The target is a viral HNH endonuclease, or possibly one domain of it.

Target sequence: MYISKKMKCISVNHGRSGMFKPGEIYMAQKLKSSTGSFYVRNSKGHLMFLNGGEGTKVMAHAMVIAEFEEVKDGDK

Starting antibody Fv, with heavy (HC) and light (LC) chains each numbered sequentially: VH: EVQLVESGPALVKPTQTLTLTCSFSGFSLSTSGIDASWIRQPPGKALEWLALIYYSDGSNYITYSSSLKTRLTISKDTSKSQVVLTMTNMDPVDTATYYCARTYQIDEKRNFFFYLWGRGTLVTVSS VL: QPVLTQPPSASGTPGQRVTISCSGSSSIIGKSPVSWYQQVPGTAPKLLIYGPNFYSSGVPDRFSGSKSATSASLAISGLQSEDEADYYCAAWDSSLGDPGVFGGGTKLTVL

The predicted pose of the binder on its target:
Amino acid sequence: MYISKKMKCISVNHGRSGMFKPGEIYMAQKLKSSTGSFYVRNSKGHLMFLNGGEGTKVMAHAMVIAEFEEVKDGDK
Amino acid sequence: EVQLVESGPALVKPTQTLTLTCSFSGFSLSTSGIDASWIRQPPGKALEWLALIYYSDGSNYITYSSSLKTRLTISKDTSKSQVVLTMTNMDPVDTATYYCARTYQIDEKRNFFFYLWGRGTLVTVSS
Amino acid sequence: QPVLTQPPSASGTPGQRVTISCSGSSSIIGKSPVSWYQQVPGTAPKLLIYGPNFYSSGVPDRFSGSKSATSASLAISGLQSEDEADYYCAAWDSSLGDPGVFGGGTKLTVL
Repeated sequence: MYISKKMKCISVNHGRSGMFKPGEIYMAQKLKSSTGSFYVRNSKGHLMFLNGGEGTKVMAHAMVIAEFEEVKDGDK
Repeated sequence: EVQLVESGPALVKPTQTLTLTCSFSGFSLSTSGIDASWIRQPPGKALEWLALIYYSDGSNYITYSSSLKTRLTISKDTSKSQVVLTMTNMDPVDTATYYCARTYQIDEKRNFFFYLWGRGTLVTVSS
Repeated sequence: QPVLTQPPSASGTPGQRVTISCSGSSSIIGKSPVSWYQQVPGTAPKLLIYGPNFYSSGVPDRFSGSKSATSASLAISGLQSEDEADYYCAAWDSSLGDPGVFGGGTKLTVL
């Protein structure tokens, strides 16, 4: 069983702009039983962890690749 | 900003028991949420997986390398955000860099990968 | 007799495409996703790729993975000097129930 939440991309690090587009909504997903990070599918179809900012950032080591904010039910 | 740091002795005498601690920072462990492995690498040689501990549906599960099972114990202390490996009866052939790694299960088939590694700690076993 | 077999070395010049293979039985590679790790000398391994579509966030687009029933490949296009490293494949050994088996590693030299 998987759980999902909507994440709106706020910003993307230069040089990585082909992976995520600011303003677009991505589905974050993980196994319900997992205690690990949610992951998102980027524009190339690759899965990447929301491993920084308490689940709001895709990080490569210390570099922020992209930032996201959660879209709550009832919000658009 | 998740970090893993291995700690333990740099030198162990033959027959002694090795205890290594992996400390996690930058995320919560309030529900026993660490899935972690230990992997070692003798100098100039390949990586060798040793042990896995993972949490699923209210229980912890543990698997050891079948060749080393009788010598290994892995446990976690969630109050300290730590995973501990104990290896008994150390021998000079056990000289290696020991890594802890955050382990992830992406599907229900119990296939794991090691997505975040500590810096490693060299353990030398010598008289 | 490693369960997963990699060539001990590979080489290429900047700009070339290099492929590193990982061979095993269909009971392992055919049934389990393969992960790939990069280890720059003197540093810890880092995950590059797991299975067909999980890529570590810091991995350049020029890295890709593929798999058949008995073999997996890591491809590096547009080879660069910083790609010089050791590369390991790993998979679950379903015949023994072990959650992880590493290949012997491939030392990639950039000429």

All structures and outcomes here are computational predictions rather than measurements.

## Variant 1

With LC Phe54 to Leu, predicted association is on par with the starting design, which remains the current lead. Both side chains at this CDR-L2 position rest against target Leu47 and Phe49, suggesting that this hydrophobic patch does not require an aromatic partner.

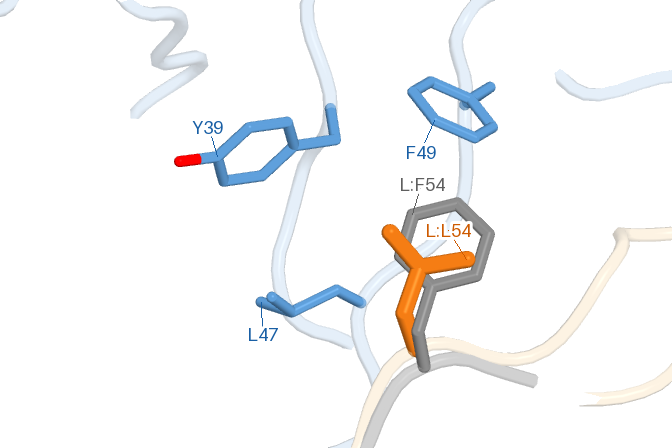
LC Phe54 to Leu beside target Tyr39, Leu47 and Phe49, with the old side chain gray, the new one orange and target residues blue. Each close-up shows one of several predicted models, with close polar atoms joined by dashes; the text counts only contacts that most of the models share.

## Variant 2

The edits HC Tyr55 to Asn, HC Ile106 to Met and LC Asn53 to Phe leave predicted binding about the same and are not kept. HC position 55 still only grazes target Ser33 and Thr35. In CDR-H3, Met106 preserves the backbone hydrogen bond to target Tyr2 and the packing on Tyr39. LC Phe53 keeps both its packing and its backbone pairing with target Leu47, a bond that needs no particular side chain. LC Ser57 gains contact with target Ala60.

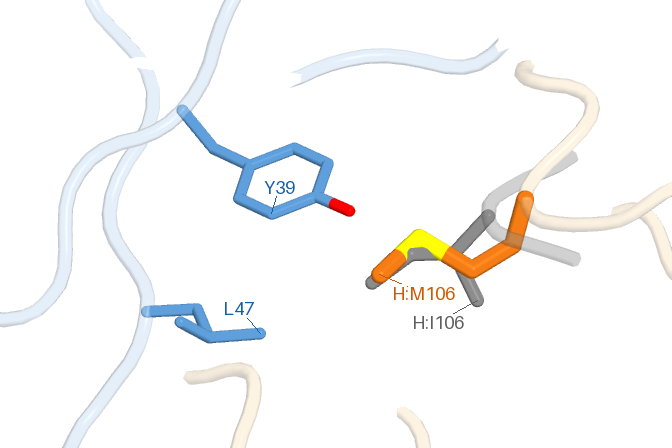
HC Ile106 to Met, with target Tyr39 and Leu47.

## Variant 3

For LC Gly100 to Ala, predicted affinity is essentially flat, and the current lead stands. Neither residue at this CDR-L3 position makes steady target contact.

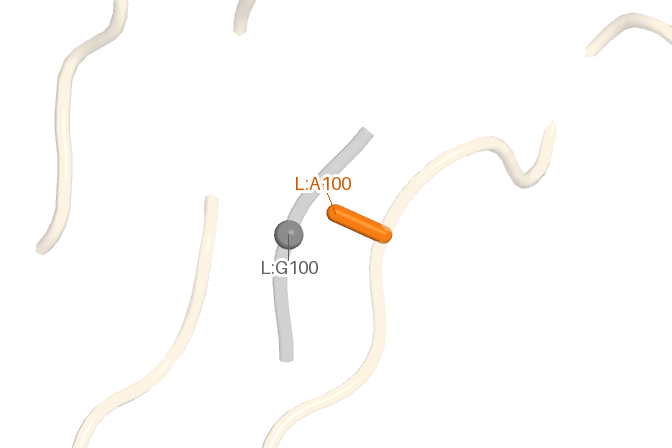
LC Gly100 to Ala, with no target residue near enough to draw.

## Variant 4

With HC Tyr104 to Glu, HC Ile106 to Gln, HC Phe113 to Ser and LC Tyr55 to Leu, predicted association is strongly disfavored. The variant has no reliable pose and is dropped. In the current lead, HC Tyr104 lies against target Gly36 and Phe49 and hydrogen-bonds to the Ser37 backbone. HC Ile106, HC Phe113 and LC Tyr55 cover target Tyr39, Phe49 and His46, respectively. Making CDR-H3 more polar probably strips hydrophobic cover from these target aromatics, although no edit is isolated.

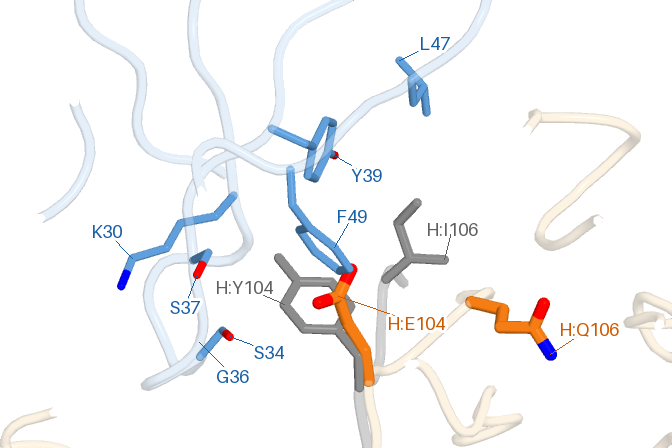
HC Tyr104 to Glu and HC Ile106 to Gln laid onto the earlier pose, with target residues including Ser37, Tyr39 and Phe49.

## Variant 5

Together, HC Asp35 to Asn, HC Gln105 to Pro and HC Asp107 to Ser greatly weaken predicted binding and are discarded. The modelled complex is too uncertain to assign new contacts. HC Gln105 had packed on target Leu31, while the aspartates made only glancing contacts. Proline restricts the backbone and may distort CDR-H3, but the lost negative charges could also matter.

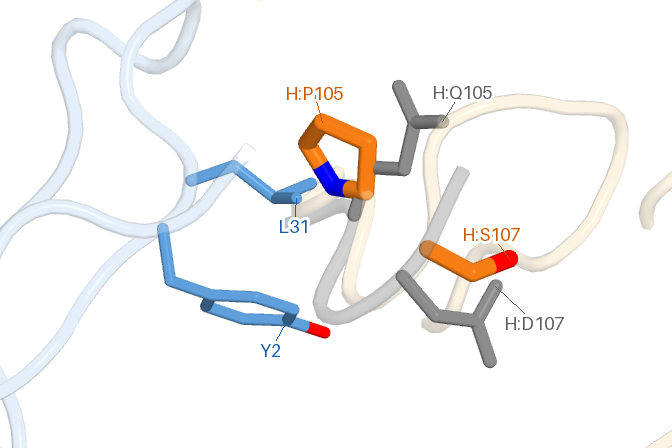
HC Gln105 to Pro and HC Asp107 to Ser, with target Tyr2 and Leu31.

## Variant 6

For HC Asn60 to Asp, HC Ile106 to Phe and LC Ser57 to Ala, predicted affinity rises, and this becomes the current lead. HC Phe106 retains the contacts with target Tyr2 and Tyr39, and its larger ring also reaches Leu47. LC Ala57 trades a hydrogen bond to the target Met59 backbone for packing on Ala60. HC position 60 stays clear of the target. Added nonpolar contact is a plausible cause, though the contributions cannot be separated.

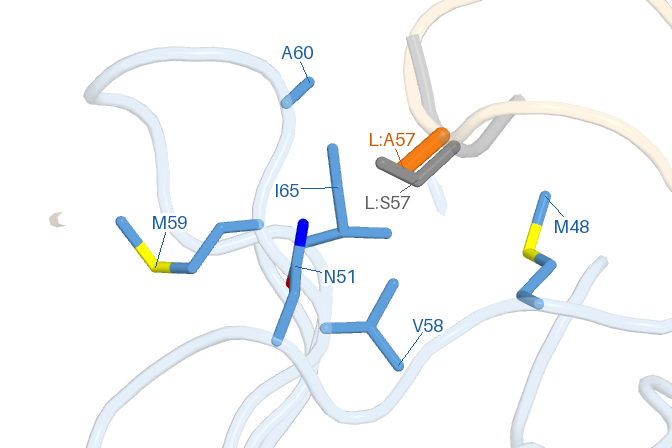
LC Ser57 to Ala, with target residues including Val58, Met59 and Ala60.

## Variant 7

With HC Ser56 to Lys, HC Glu108 to Ile and LC Ala57 to Ser, predicted association is far less favorable. No dependable pose emerges, and the edits are set aside. HC Glu108 had hydrogen-bonded to the target Met1 backbone and packed on Leu31; an isoleucine side chain cannot make that bond. HC Lys56 adds bulk and charge at a position that skimmed target Ser33. LC Ser57 was tolerated in the starting design, so the HC edits are the likelier causes.

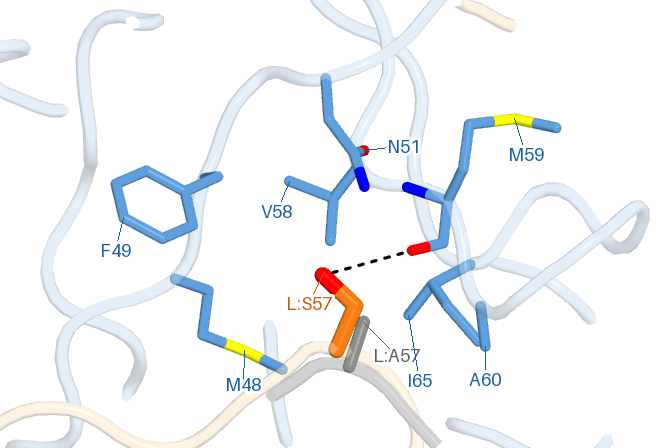
LC Ala57 to Ser, with target residues including Met48, Met59 and Ala60.

## Variant 8

LC Phe54 to Leu, now applied to the current lead, improves predicted binding and is carried forward. Here LC Phe54 touches target Tyr39 as well as Leu47 and Phe49, and leucine keeps only the latter pair. The same edit was neutral in Variant 1. One interpretation is that HC Phe106, which now also occupies target Tyr39 and Leu47, fits better beside a smaller neighbor.

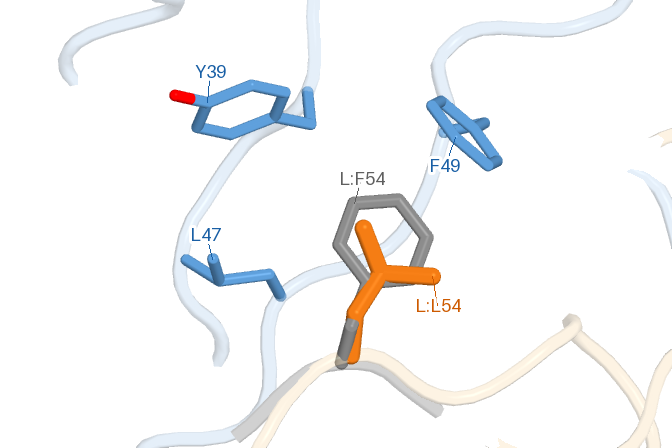
LC Phe54 to Leu, with target Tyr39, Leu47 and Phe49.

## Variant 9

For HC Gln105 to His, HC Tyr115 to Leu, LC Asn53 to Gly and LC Ala57 to Ser, predicted affinity falls sharply. The variant cannot be placed with confidence and is not kept. HC Tyr115 had packed on target Phe49, and LC Asn53 had paired with the target Leu47 backbone. Losing the ring or loosening CDR-L2 with glycine could each contribute, as could disturbing the contacts with target Leu31 and Ala60.

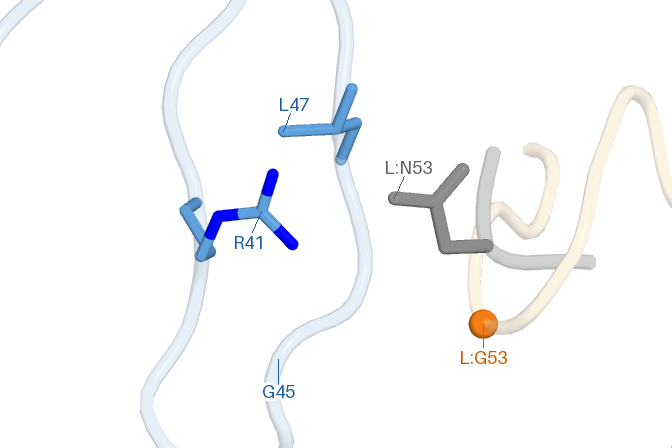
LC Asn53 to Gly, with target Arg41, Gly45 and Leu47.

## Variant 10

With HC Ile34 to Met, HC Gln105 to Leu, LC Asn53 to Glu and LC Ser56 to Glu, predicted association is favored, giving a new current lead. HC Leu105 offers target Leu31 a nonpolar partner and adds packing and a backbone hydrogen bond with Ser34. LC Glu53 preserves the contacts with target Leu47. HC Met34 and LC Glu56 touch the target only lightly. Hydrogen bonds from HC Arg102 to target Thr35 and from HC Phe106 to target Tyr2 are lost. The new Ser34 contacts may outweigh these losses, but the gain belongs to the set.

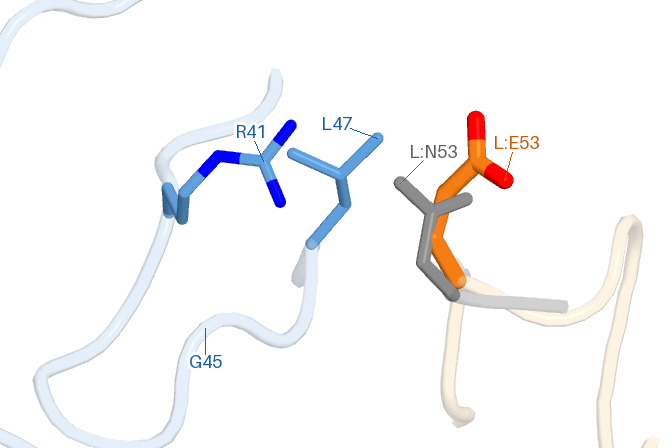
LC Asn53 to Glu, with target Arg41, Gly45 and Leu47.

## Variant 11

The edits HC Ser32 to Gly, HC Tyr104 to Gly and HC Tyr115 to Arg severely impair predicted binding, yield no reliable pose and are rejected. Both tyrosines had packed on target Phe49, and HC Tyr104 also engaged the target loop at Gly36 and Ser37. Removing these rings probably matters more than changing the peripheral HC Ser32.

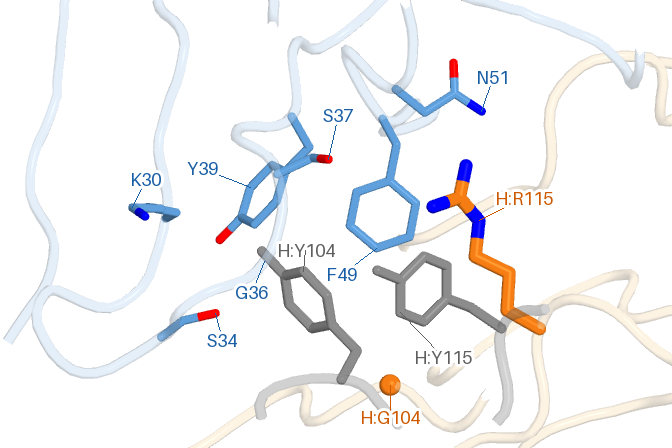
HC Tyr104 to Gly and HC Tyr115 to Arg, with target residues including Gly36, Ser37 and Phe49.

## Variant 12

For HC Phe113 to Leu, LC Trp92 to Thr and LC Asp98 to Ile, predicted affinity goes up, and all are carried forward. HC Leu113 packs on target Phe49 as phenylalanine did, so an aliphatic group appears sufficient. Neither CDR-L3 position contacts the target steadily, before or after. The contacts do not explain the gain.

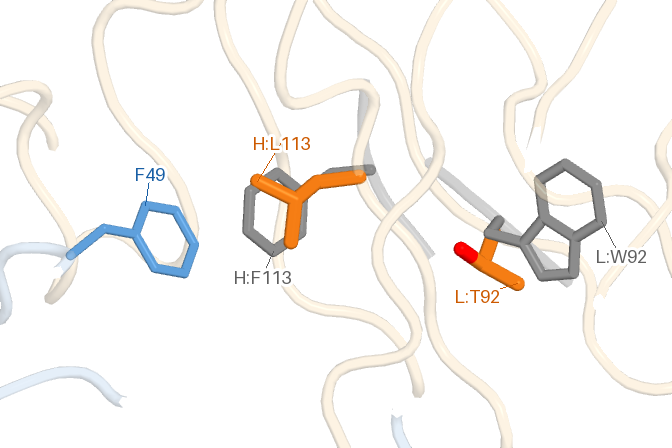
HC Phe113 to Leu and LC Trp92 to Thr, with target Phe49.

## Variant 13

With HC Ser32 to Leu, predicted association is on par with the current lead, which is retained. Either residue at this CDR-H1 position merely brushes target Thr35, so the larger side chain apparently finds little to bury.

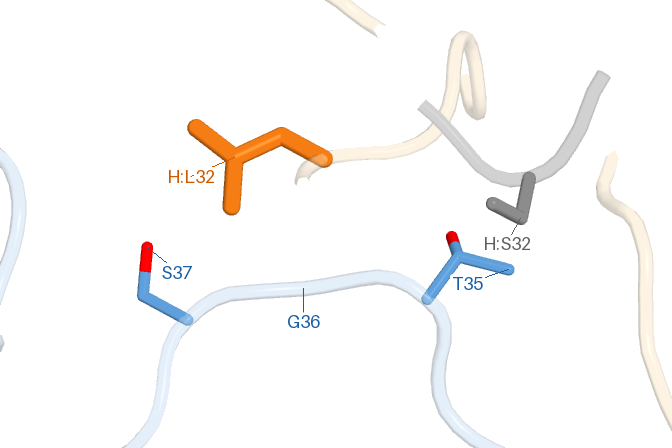
HC Ser32 to Leu, with the old binder laid onto the new pose, near target Thr35, Gly36 and Ser37.

## Variant 14

Combined, HC Tyr55 to Phe, HC Tyr104 to Arg, HC Phe106 to Leu and HC Leu113 to Asp make predicted binding much worse and are not adopted. The pose is again uncertain. Arg104 and Asp113 put charges where uncharged side chains covered target Phe49, which is probably costly. The edits at HC 55 and 106, which faced target Thr35 and Tyr39, are chemically milder but may contribute.

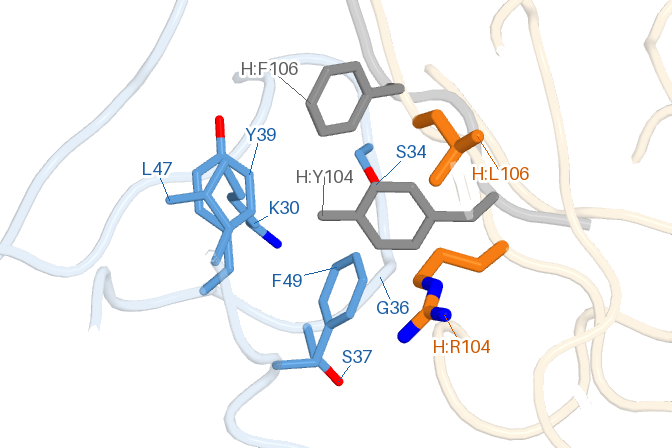
HC Tyr104 to Arg and HC Phe106 to Leu, with target residues including Ser37, Tyr39 and Phe49.

## Variant 15

For HC Leu105 to His, HC Phe106 to Leu, HC Glu108 to Leu and LC Leu54 to Phe, predicted affinity drops, and the current lead stands. HC His105 holds target Ser34 but loses Leu31. HC Leu106 leaves target Tyr39 for Phe49 and regains the backbone bond to Tyr2, while LC Phe54 reaches Tyr39 again. HC Leu108 keeps target Leu31 but loses the Met1 hydrogen bond and Tyr2 packing. HC Tyr104 also loses its hold on target Ser37. These scattered losses plausibly add up to the decline.

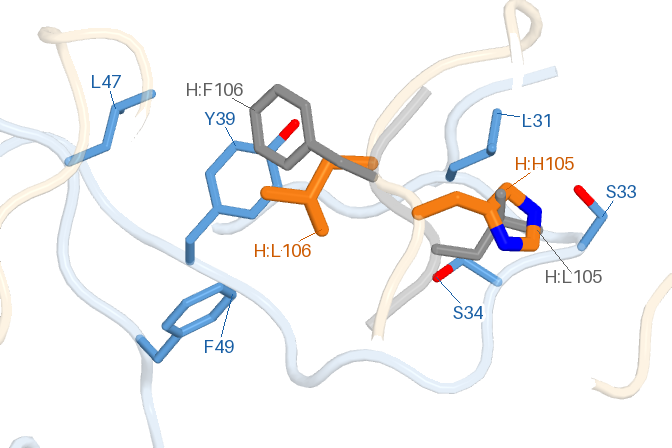
HC Leu105 to His and HC Phe106 to Leu, with target residues including Leu31, Ser34, Tyr39 and Phe49.

## Final design

Variant 12, which accumulates the edits of Variants 6, 8, 10 and 12, is the best overall. It is predicted to bind far better than the starting design, with a confidently modelled interface.

Final sequence: VH: EVQLVESGPALVKPTQTLTLTCSFSGFSLSTSGMDASWIRQPPGKALEWLALIYYSDGSDYITYSSSLKTRLTISKDTSKSQVVLTMTNMDPVDTATYYCARTYLFDEKRNFLFYLWGRGTLVTVSS VL: QPVLTQPPSASGTPGQRVTISCSGSSSIIGKSPVSWYQQVPGTAPKLLIYGPELYEAGVPDRFSGSKSATSASLAISGLQSEDEADYYCAATDSSLGIPGVFGGGTKLTVL

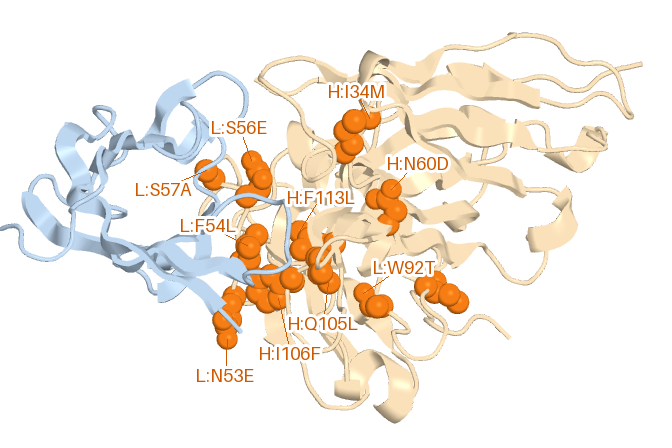
The final complex, with the target pale blue, the binder pale orange and side chains that differ from the start as orange spheres.

## What the predictions favor

The predictions favor hydrophobic cover of target Tyr39, Leu47 and Phe49 by CDR-H3 and CDR-L2. The best design uses aromatic rings at HC 104, 106 and 115, and leucine at HC 113 and LC 54. The preference for LC Leu54 depends on context, appearing once HC Phe106 is present. Nonpolar HC Leu105 and small LC Ala57 extend the packing to target Leu31 and Ala60.

Polar contacts surround this core. LC Glu53 and Tyr55 pair with the target Leu47 backbone. HC Asp35, Tyr104, Leu105 and Glu108 hydrogen-bond to target Thr35, Ser37, Ser34 and Met1, respectively. In the final model, LC Glu53 and framework Asp61 form salt bridges with target Arg41 and Lys44, suggesting that acidic side chains suit this edge.

The predictions disfavor variants that replace HC Tyr104, Tyr115 or Glu108, put polar or charged residues at HC 113, or introduce proline at HC 105 or glycine at LC 53. Each of these edits came with others, so their individual costs remain inferences.